# Mutating a minibinder against an ABM domain-containing protein

The target is a bacterial ABM domain-containing protein.

Target sequence: MEQSNDEIWVTRVVRHKARAGREDRFLEMMQEVAEVWKKHVPEISVRRFRSATAERGVFIALVTFRAENLHHFYEWSGAALEKEWGKAETEQYLDEYYGCLEESQQIAVVTETP

Starting binder: QDLTEAIRELVKEVREDAKTEPELTDEEIKARFKAMLELMKLADSKQKHKLRKAFRLLMDKVKPTVYKNPEVRRLAEEALEHLSI

Backbone model:
């Protein structure tokens, strides 16, 4: 995979720990967000993983987009949700989304090495 | 308890700043981002979401300052490391 200065990509590595009993709901919500982004901001690519080894409810998301969008990612990605659901409904959705989580942290922002 | 009140106070302050259009100095803007960063390190997921909303409001209102002042930009970029969706 070749990258030019015009096509530098970054990946946010995000770790979520769902609250006990909320794991299946959180997995559904991650998929719903990814589908909304695919519809309205296909420039965002998301890969989603769950822990294979031990801790139930731990998920990793790799959120990839062009480096030029890094500074406005939160505005840009949130606008997609608001396009789909409207502002009030998005706030309610995100209250539930983060209510499903015990922990949520961006643990790295990386770019591909040559 | 003290963390919950600190978050409430910061969110209230940032919301008021957003309504009155930011006439904040660069130092005041830095102080807001620094406070958000410290609270994000301690916050649980729901509290982080409240801080995320405040961060978006601040970014919307002080956007030219963020891109113009590299110290403010660095703090805003550091805050992004603690946000998630």
């Amino acid at each position: 995979m070749e990258q030019s200065n015009d096509e530098i990509w970054v990946t946010r590595v995000v770790r979520h720990k769902a609250r006990a009993g909320r794991e299946d709901r959180f997995l559904e919500m991650m998929q719903e967000v990814a589908e909304v982004w695919k519809k309205h901001v296909p420039e965002i690519s998301v890969r989603r993983f769950r822990s294979a080894t031990a801790e139930r409810g731990v998920f990793i998301a790799l959120v990839t987009f062009r480096a030029e969008n890094l500074h406005h990612f939160y505005e840009w990605s949130g606008a997609a949700l608001e396009k789909e659901w409207g502002k009030a409904e998005t706030e309610q959705y995100l209250d539930e989304y983060y209510g499903c989580l015990e922990e949520s942290q961006q643990i790295a922002v990386v770019t591909e090495t040559p | 308890q003290d963390l919950t009140e600190a978050i409430r106070e910061l969110v209230k302050e940032v919301r008021e700043d957003a309504k009155t259009e930011p006439e904040l100095t660069d130092e005041e803007i830095k102080a807001r981002f620094k406070a958000m960063l410290e609270l994000m390190k301690l916050a649980d997921s729901k509290q982080k979401h409240k801080l995320r909303k405040a961060f978006r409001l601040l970014m919307d209102k002080v956007k030219p300052t963020v891109y113009k002042n590299p110290e403010v930009r660095r703090l805003a970029e550091e805050a992004l490391e603690h946000l998630s969706i």

All structures and changes in binding described here are computed predictions, not measurements.

## Round 1

Problem: In your opinion, do Ser45 to Arg in binder helix 3 and Leu83 to Tyr in helix 4 together push predicted affinity up or down?

Solution: Neither direction, it seems. The mutations add a positive charge and an aromatic ring, but neither design has a reliable position on the target. The starting binder remains the template, the best design so far.

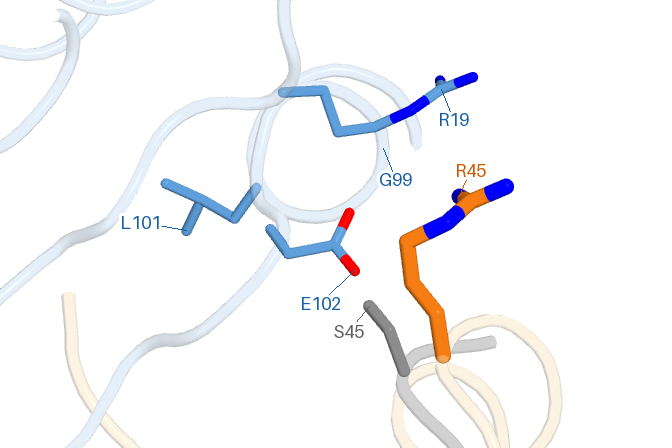
Ser45 (gray) to Arg (orange), with the old binder overlaid on the new pose and target Arg19, Leu101 and Glu102 in blue. Here and below, any dashes link polar atoms that lie close in one sampled model; some don't hold up in repeat predictions, and the text doesn't count them.

## Round 2

Problem: Could Ser45 to Phe cost the binder some of its modelled grip?

Solution: Yes, the predicted grip loosens. A bulky hydrophobic ring replaces a small polar side chain, though the docking is too uncertain to reveal a cause.

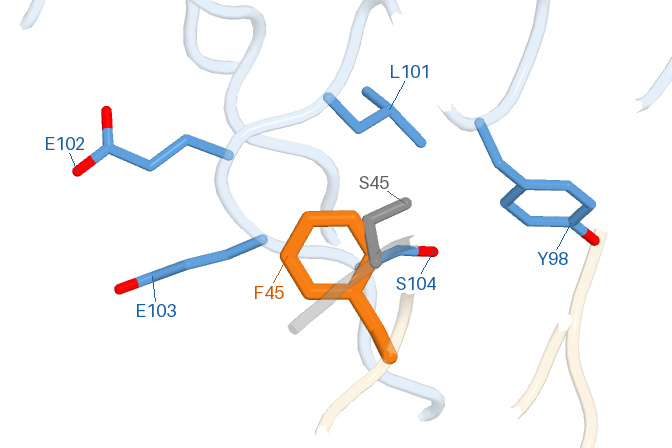
Ser45 to Phe, with target Tyr98, Leu101 and Glu102.

## Round 3

Problem: Does Lys48 to Glu, in helix 3, represent an improvement in predicted binding?

Solution: No, a computed regression. Reversing the charge may be unfavorable against this acidic target, but no dependable contacts support that inference.

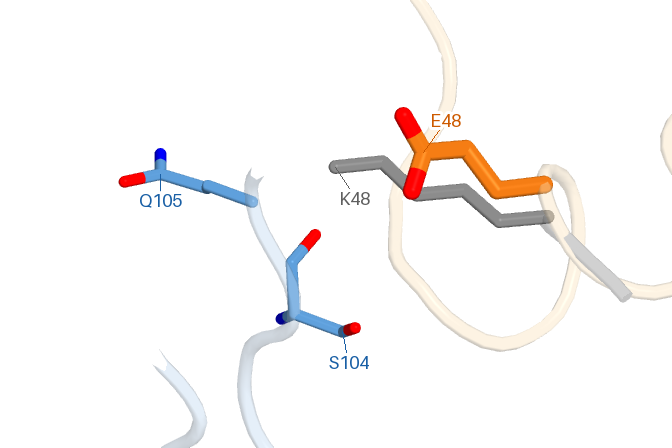
Lys48 to Glu, with target Ser104 and Gln105.

## Round 4

Problem: Is the variant combining Arg52 to Lys and Tyr67 to Glu, both in helix 3, worth pursuing?

Solution: No, it is predicted to bind worse. One mutation preserves a positive charge, while the other trades a ring for an acid. Their effects cannot be separated, and the pose remains unsettled.

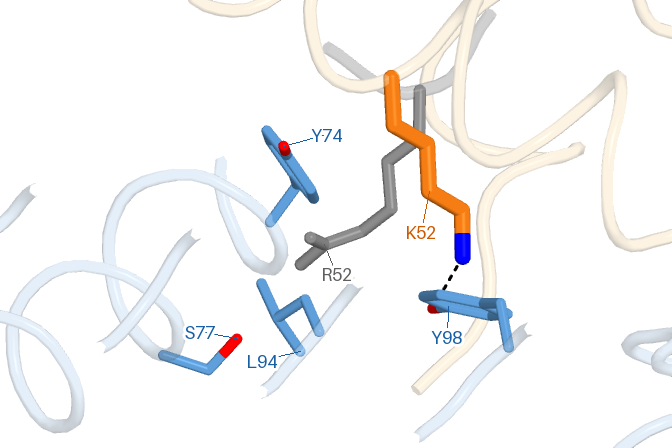
Arg52 to Lys, with target Tyr74, Leu94 and Tyr98.

## Round 5

Problem: Would Leu83 to Gln in helix 4, with Ile85 to Asp in the terminal loop, likely compromise the binder's modelled hold?

Solution: Yes, a weaker hold is expected. Both mutations replace hydrophobic side chains with polar ones, which could cost packing, although neither design docks clearly enough to tell.

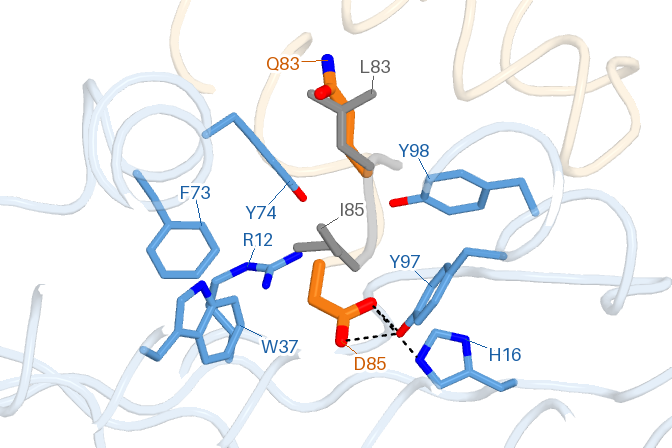
Leu83 to Gln and Ile85 to Asp, with target Arg12, Tyr74, Tyr97 and Tyr98.

## Round 6

Problem: Which way would you expect Ile85 to Tyr to move the computed affinity?

Solution: Down, the prediction says. Tyrosine is larger and more polar than isoleucine, but without a trustworthy pose, neither property can be blamed.

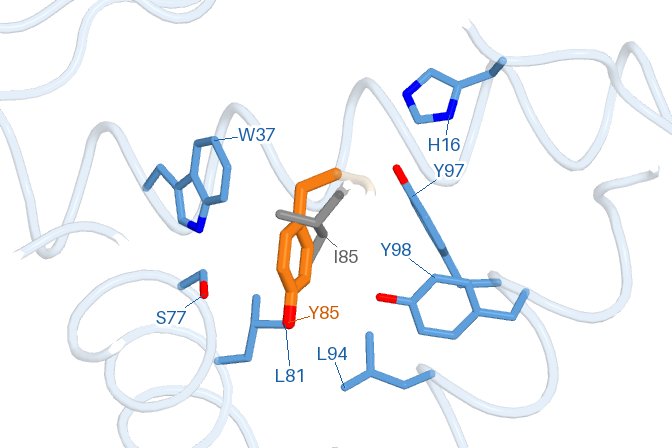
Ile85 to Tyr, with target Trp37, Leu94, Tyr97 and Tyr98.

## Round 7

Problem: Could Leu83 to Met cost the binder some predicted grip?

Solution: No, the modelled grip stays about as before. That is plausible for hydrophobic residues of similar size, though their contacts are unresolved. The template keeps leucine.

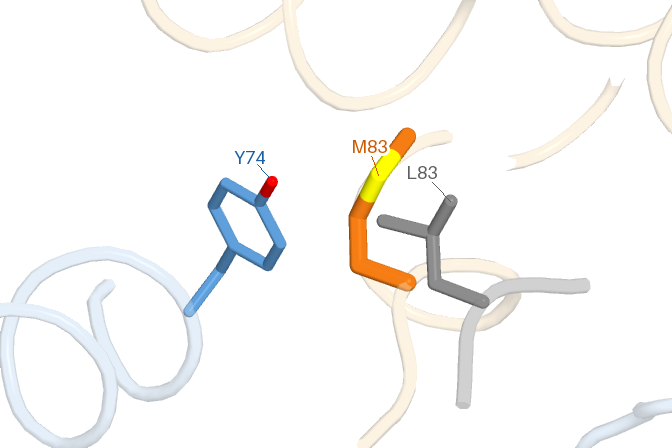
Leu83 to Met, with target Tyr74.

## Round 8

Problem: Does Arg73 to Thr, in binder helix 4, improve computed binding?

Solution: No, a regression is predicted. Threonine removes a charge and generally suits helices less well. Either might matter, but the binder's placement is still uncertain.

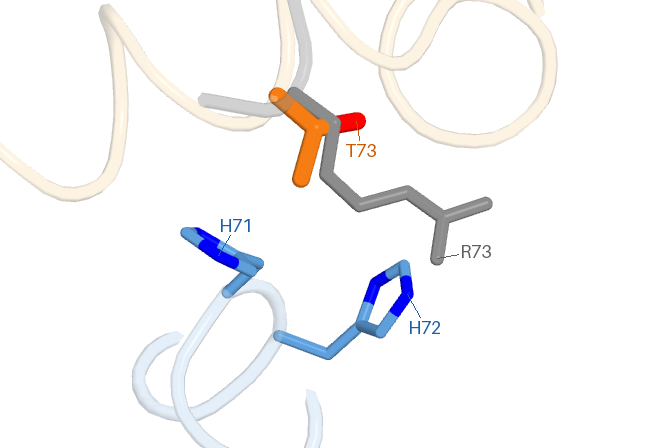
Arg73 to Thr, with target His71 and His72 and the old binder overlaid on the new pose.

## Round 9

Problem: Is Arg52 to Asn in helix 3, paired with Glu81 to Asp in helix 4, worth pursuing?

Solution: No, modelled binding is worse. Both side chains shorten and a positive charge disappears. Both variants replacing Arg52 fare worse, but each carries another mutation and lacks a reliable pose.

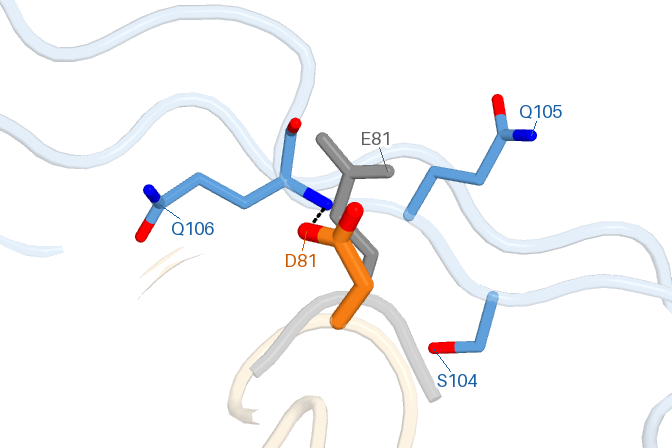
Glu81 to Asp, with target Ser104, Gln105 and Gln106 and the old binder superimposed on the new pose.

## Round 10

Problem: Would Lys48 to His likely compromise the predicted hold?

Solution: Yes, the computed hold weakens. Histidine is mostly neutral, so like glutamate it gives up lysine's positive charge. This suggests that the charge or reach of Lys48 matters, though no firm contacts confirm it.

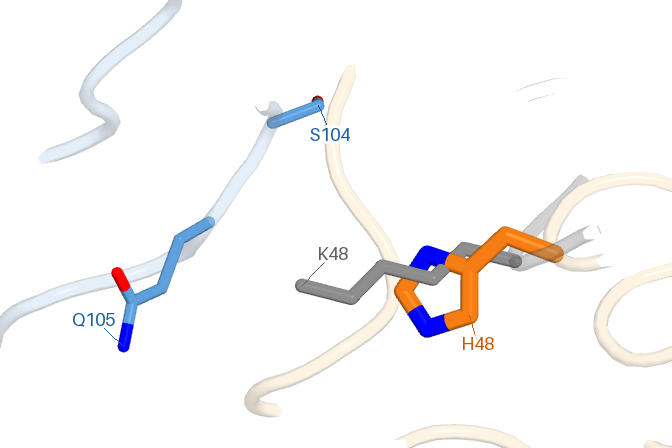
Lys48 to His, with target Ser104 and Gln105.

## Round 11

Problem: Do you think His49 to Asn, in helix 3, pushes predicted affinity up or down?

Solution: Up, and by a large computed margin. With histidine, the binder has no settled pose. Now it has one, in which Asn49 hydrogen bonds to target Asp95 and rests against target Tyr98. The compact amide probably fits this spot better than a ring while offering the acid a hydrogen bond donor. This variant becomes the template.

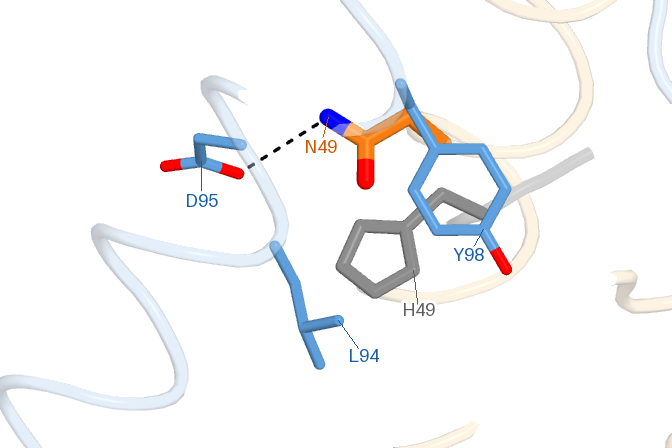
His49 to Asn, with target Leu94, Asp95 and Tyr98.

## Round 12

Problem: Could Arg56 to Met, in helix 3, cost the new template some modelled grip?

Solution: Yes, the predicted grip loosens. Arg56 forms salt bridges with target Glu82 and Glu91 and packs against the latter, although it lies near the target's positive Lys87. Methionine instead leans on target Tyr74.

Elsewhere, binder Ser45 loses its backbone hydrogen bond with target Glu102, and binder Arg52 its salt bridge with target Asp95. The new packing apparently cannot repay these polar losses, so the template is unchanged.

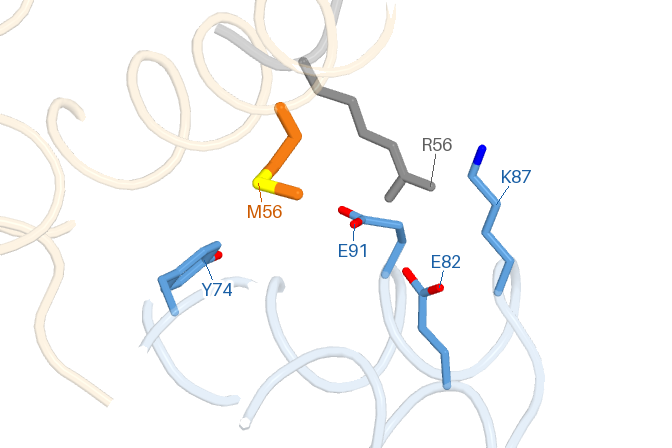
Arg56 to Met, with target Tyr74, Glu82, Lys87 and Glu91.

## Round 13

Problem: Does Asp44 to Trp, in the loop before helix 3, represent an improvement in modelled binding?

Solution: No, a large predicted regression. Asp44 only grazes target Glu102, whereas tryptophan lies against target Glu103. Binder Ser45 loses its backbone bond with Glu102, and binder Ser84 its contact with target Ser104. Accommodating the bulky ring beside this acidic strand may shift the binder.

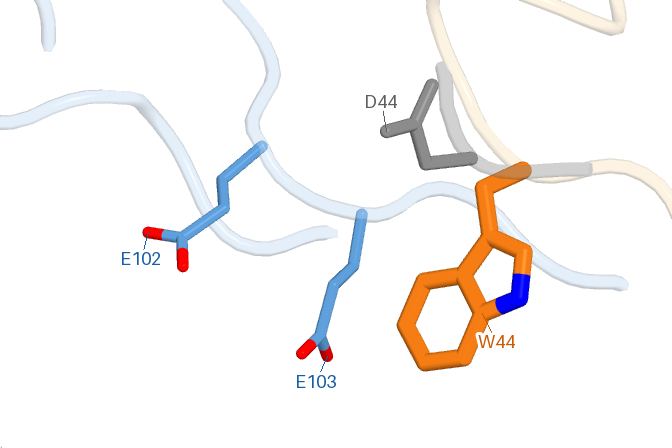
Asp44 to Trp, with target Glu102 and Glu103.

## Round 14

Problem: Is the Arg56 to Lys variant worth pursuing?

Solution: Yes, it is predicted to bind better. Unlike methionine, lysine keeps the salt bridges with target Glu82 and Glu91, and unlike arginine, it avoids a close approach to target Lys87. Reduced repulsion plausibly outweighs losing both the packing against Glu91 and the hydrogen bond from binder Ile85's backbone to target Arg12. Lys56 joins Asn49 in the template.

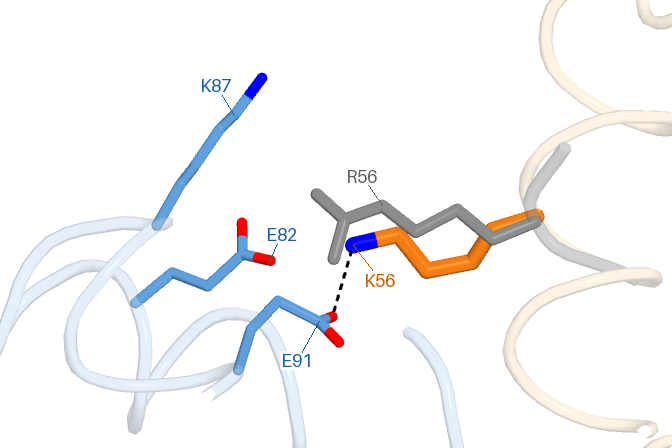
Arg56 to Lys, with target Glu82, Lys87 and Glu91.

## Round 15

Problem: Would Leu80 to Asn, in helix 4, likely compromise the computed hold?

Solution: Yes, the hold is expected to weaken. Leucine nestles against target Tyr74 and Glu75. Asparagine still touches Tyr74 and hydrogen bonds to its backbone, but loses Glu75, while binder Glu81 gains a hydrogen bond to target Gln106. Leucine's nonpolar packing seems worth more than these bonds, perhaps because polar groups must shed water to pair. Leu80 stays.

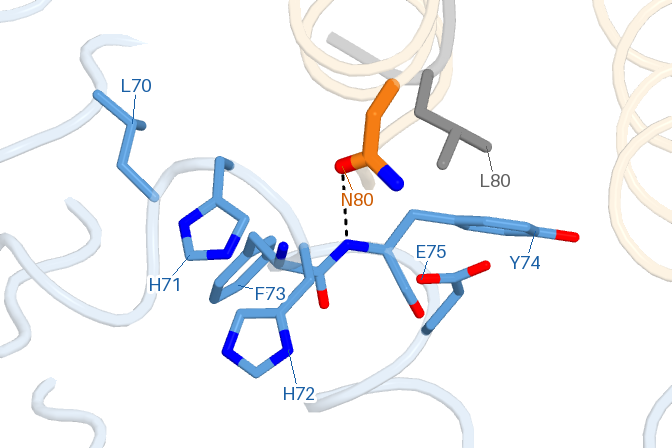
Leu80 to Asn, with target Phe73, Tyr74 and Glu75.

## Round 16

Problem: In your view, do Ser45 to Ala in helix 3 and Leu83 to Val in helix 4 move modelled affinity up or down?

Solution: Up, according to the prediction. Alanine gives up serine's hydrogen bond to the backbone of target Tyr98. It retains the backbone-to-backbone bond with target Glu102 and the packing against Leu101 and Glu102, and now also meets Glu103. Leu83 rests on target Tyr74, whereas Val83 hydrogen bonds through its own backbone to Tyr98.

Binder Glu81 and Ser84 gain contact with Tyr74, while binder Arg52 loses contact with Tyr98. The smaller side chains may let the binder settle more snugly, but neither mutation can be credited alone. Both are carried forward.

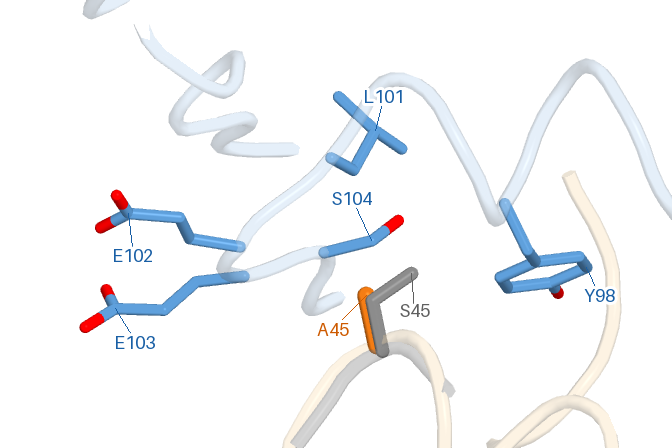
Ser45 to Ala, with target Tyr98, Leu101, Glu102 and Glu103.

## What the target wants from a binder

The best design combines Ser45 to Ala, His49 to Asn, Arg56 to Lys and Leu83 to Val. It has a confidently modelled interface and is predicted to bind far better than the starting binder.

Final binder: QDLTEAIRELVKEVREDAKTEPELTDEEIKARFKAMLELMKLADAKQKNKLRKAFKLLMDKVKPTVYKNPEVRRLAEEALEHVSI

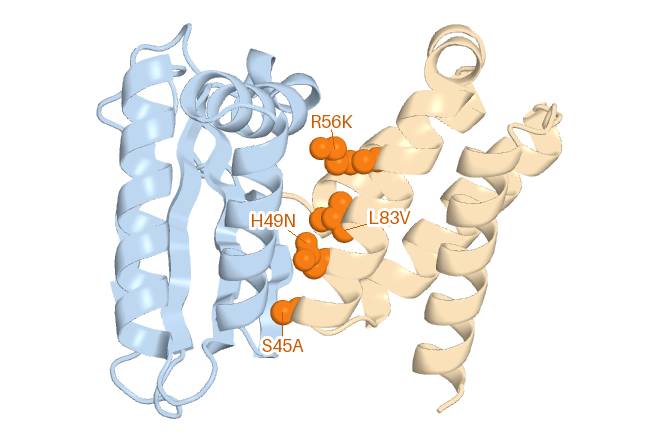
The final complex, with the target pale blue, the binder pale orange and the mutated side chains as orange spheres.

Along helix 3, the predictions favor a compact hydrogen-bonding residue among positive charges. Asn49, the source of the largest gain, engages target Asp95 and Tyr98. Binder Arg52 forms salt bridges with target Glu91 and Asp95, Lys53 with Asp95, and Lys56 with Glu82 and Glu91. At position 56, lysine is preferred to arginine, probably because target Lys87 is nearby.

Beside the target's strand, the favored design has a small Ala45, bonded backbone to backbone with target Glu102, and retains Lys48, which hydrogen bonds to the backbone of target Ser104. Binder Lys46 remains near target Arg19, a possible repulsion that no round tests.

Toward the binder's C terminus, the predictions favor aliphatic side chains. Leu80 covers target Tyr74 and Glu75, while Ile85 sits against target Val33, Leu94, Tyr97 and Tyr98, its backbone again bonded to Arg12. Val83 is supported only together with Ala45.

The predictions argue against tryptophan at 44, phenylalanine at 45, asparagine at 80, tyrosine at 85, and removing the positive charge at 48 or 56. The warnings for 45, 48 and 85 come from designs without reliable poses, so their structural causes remain uncertain.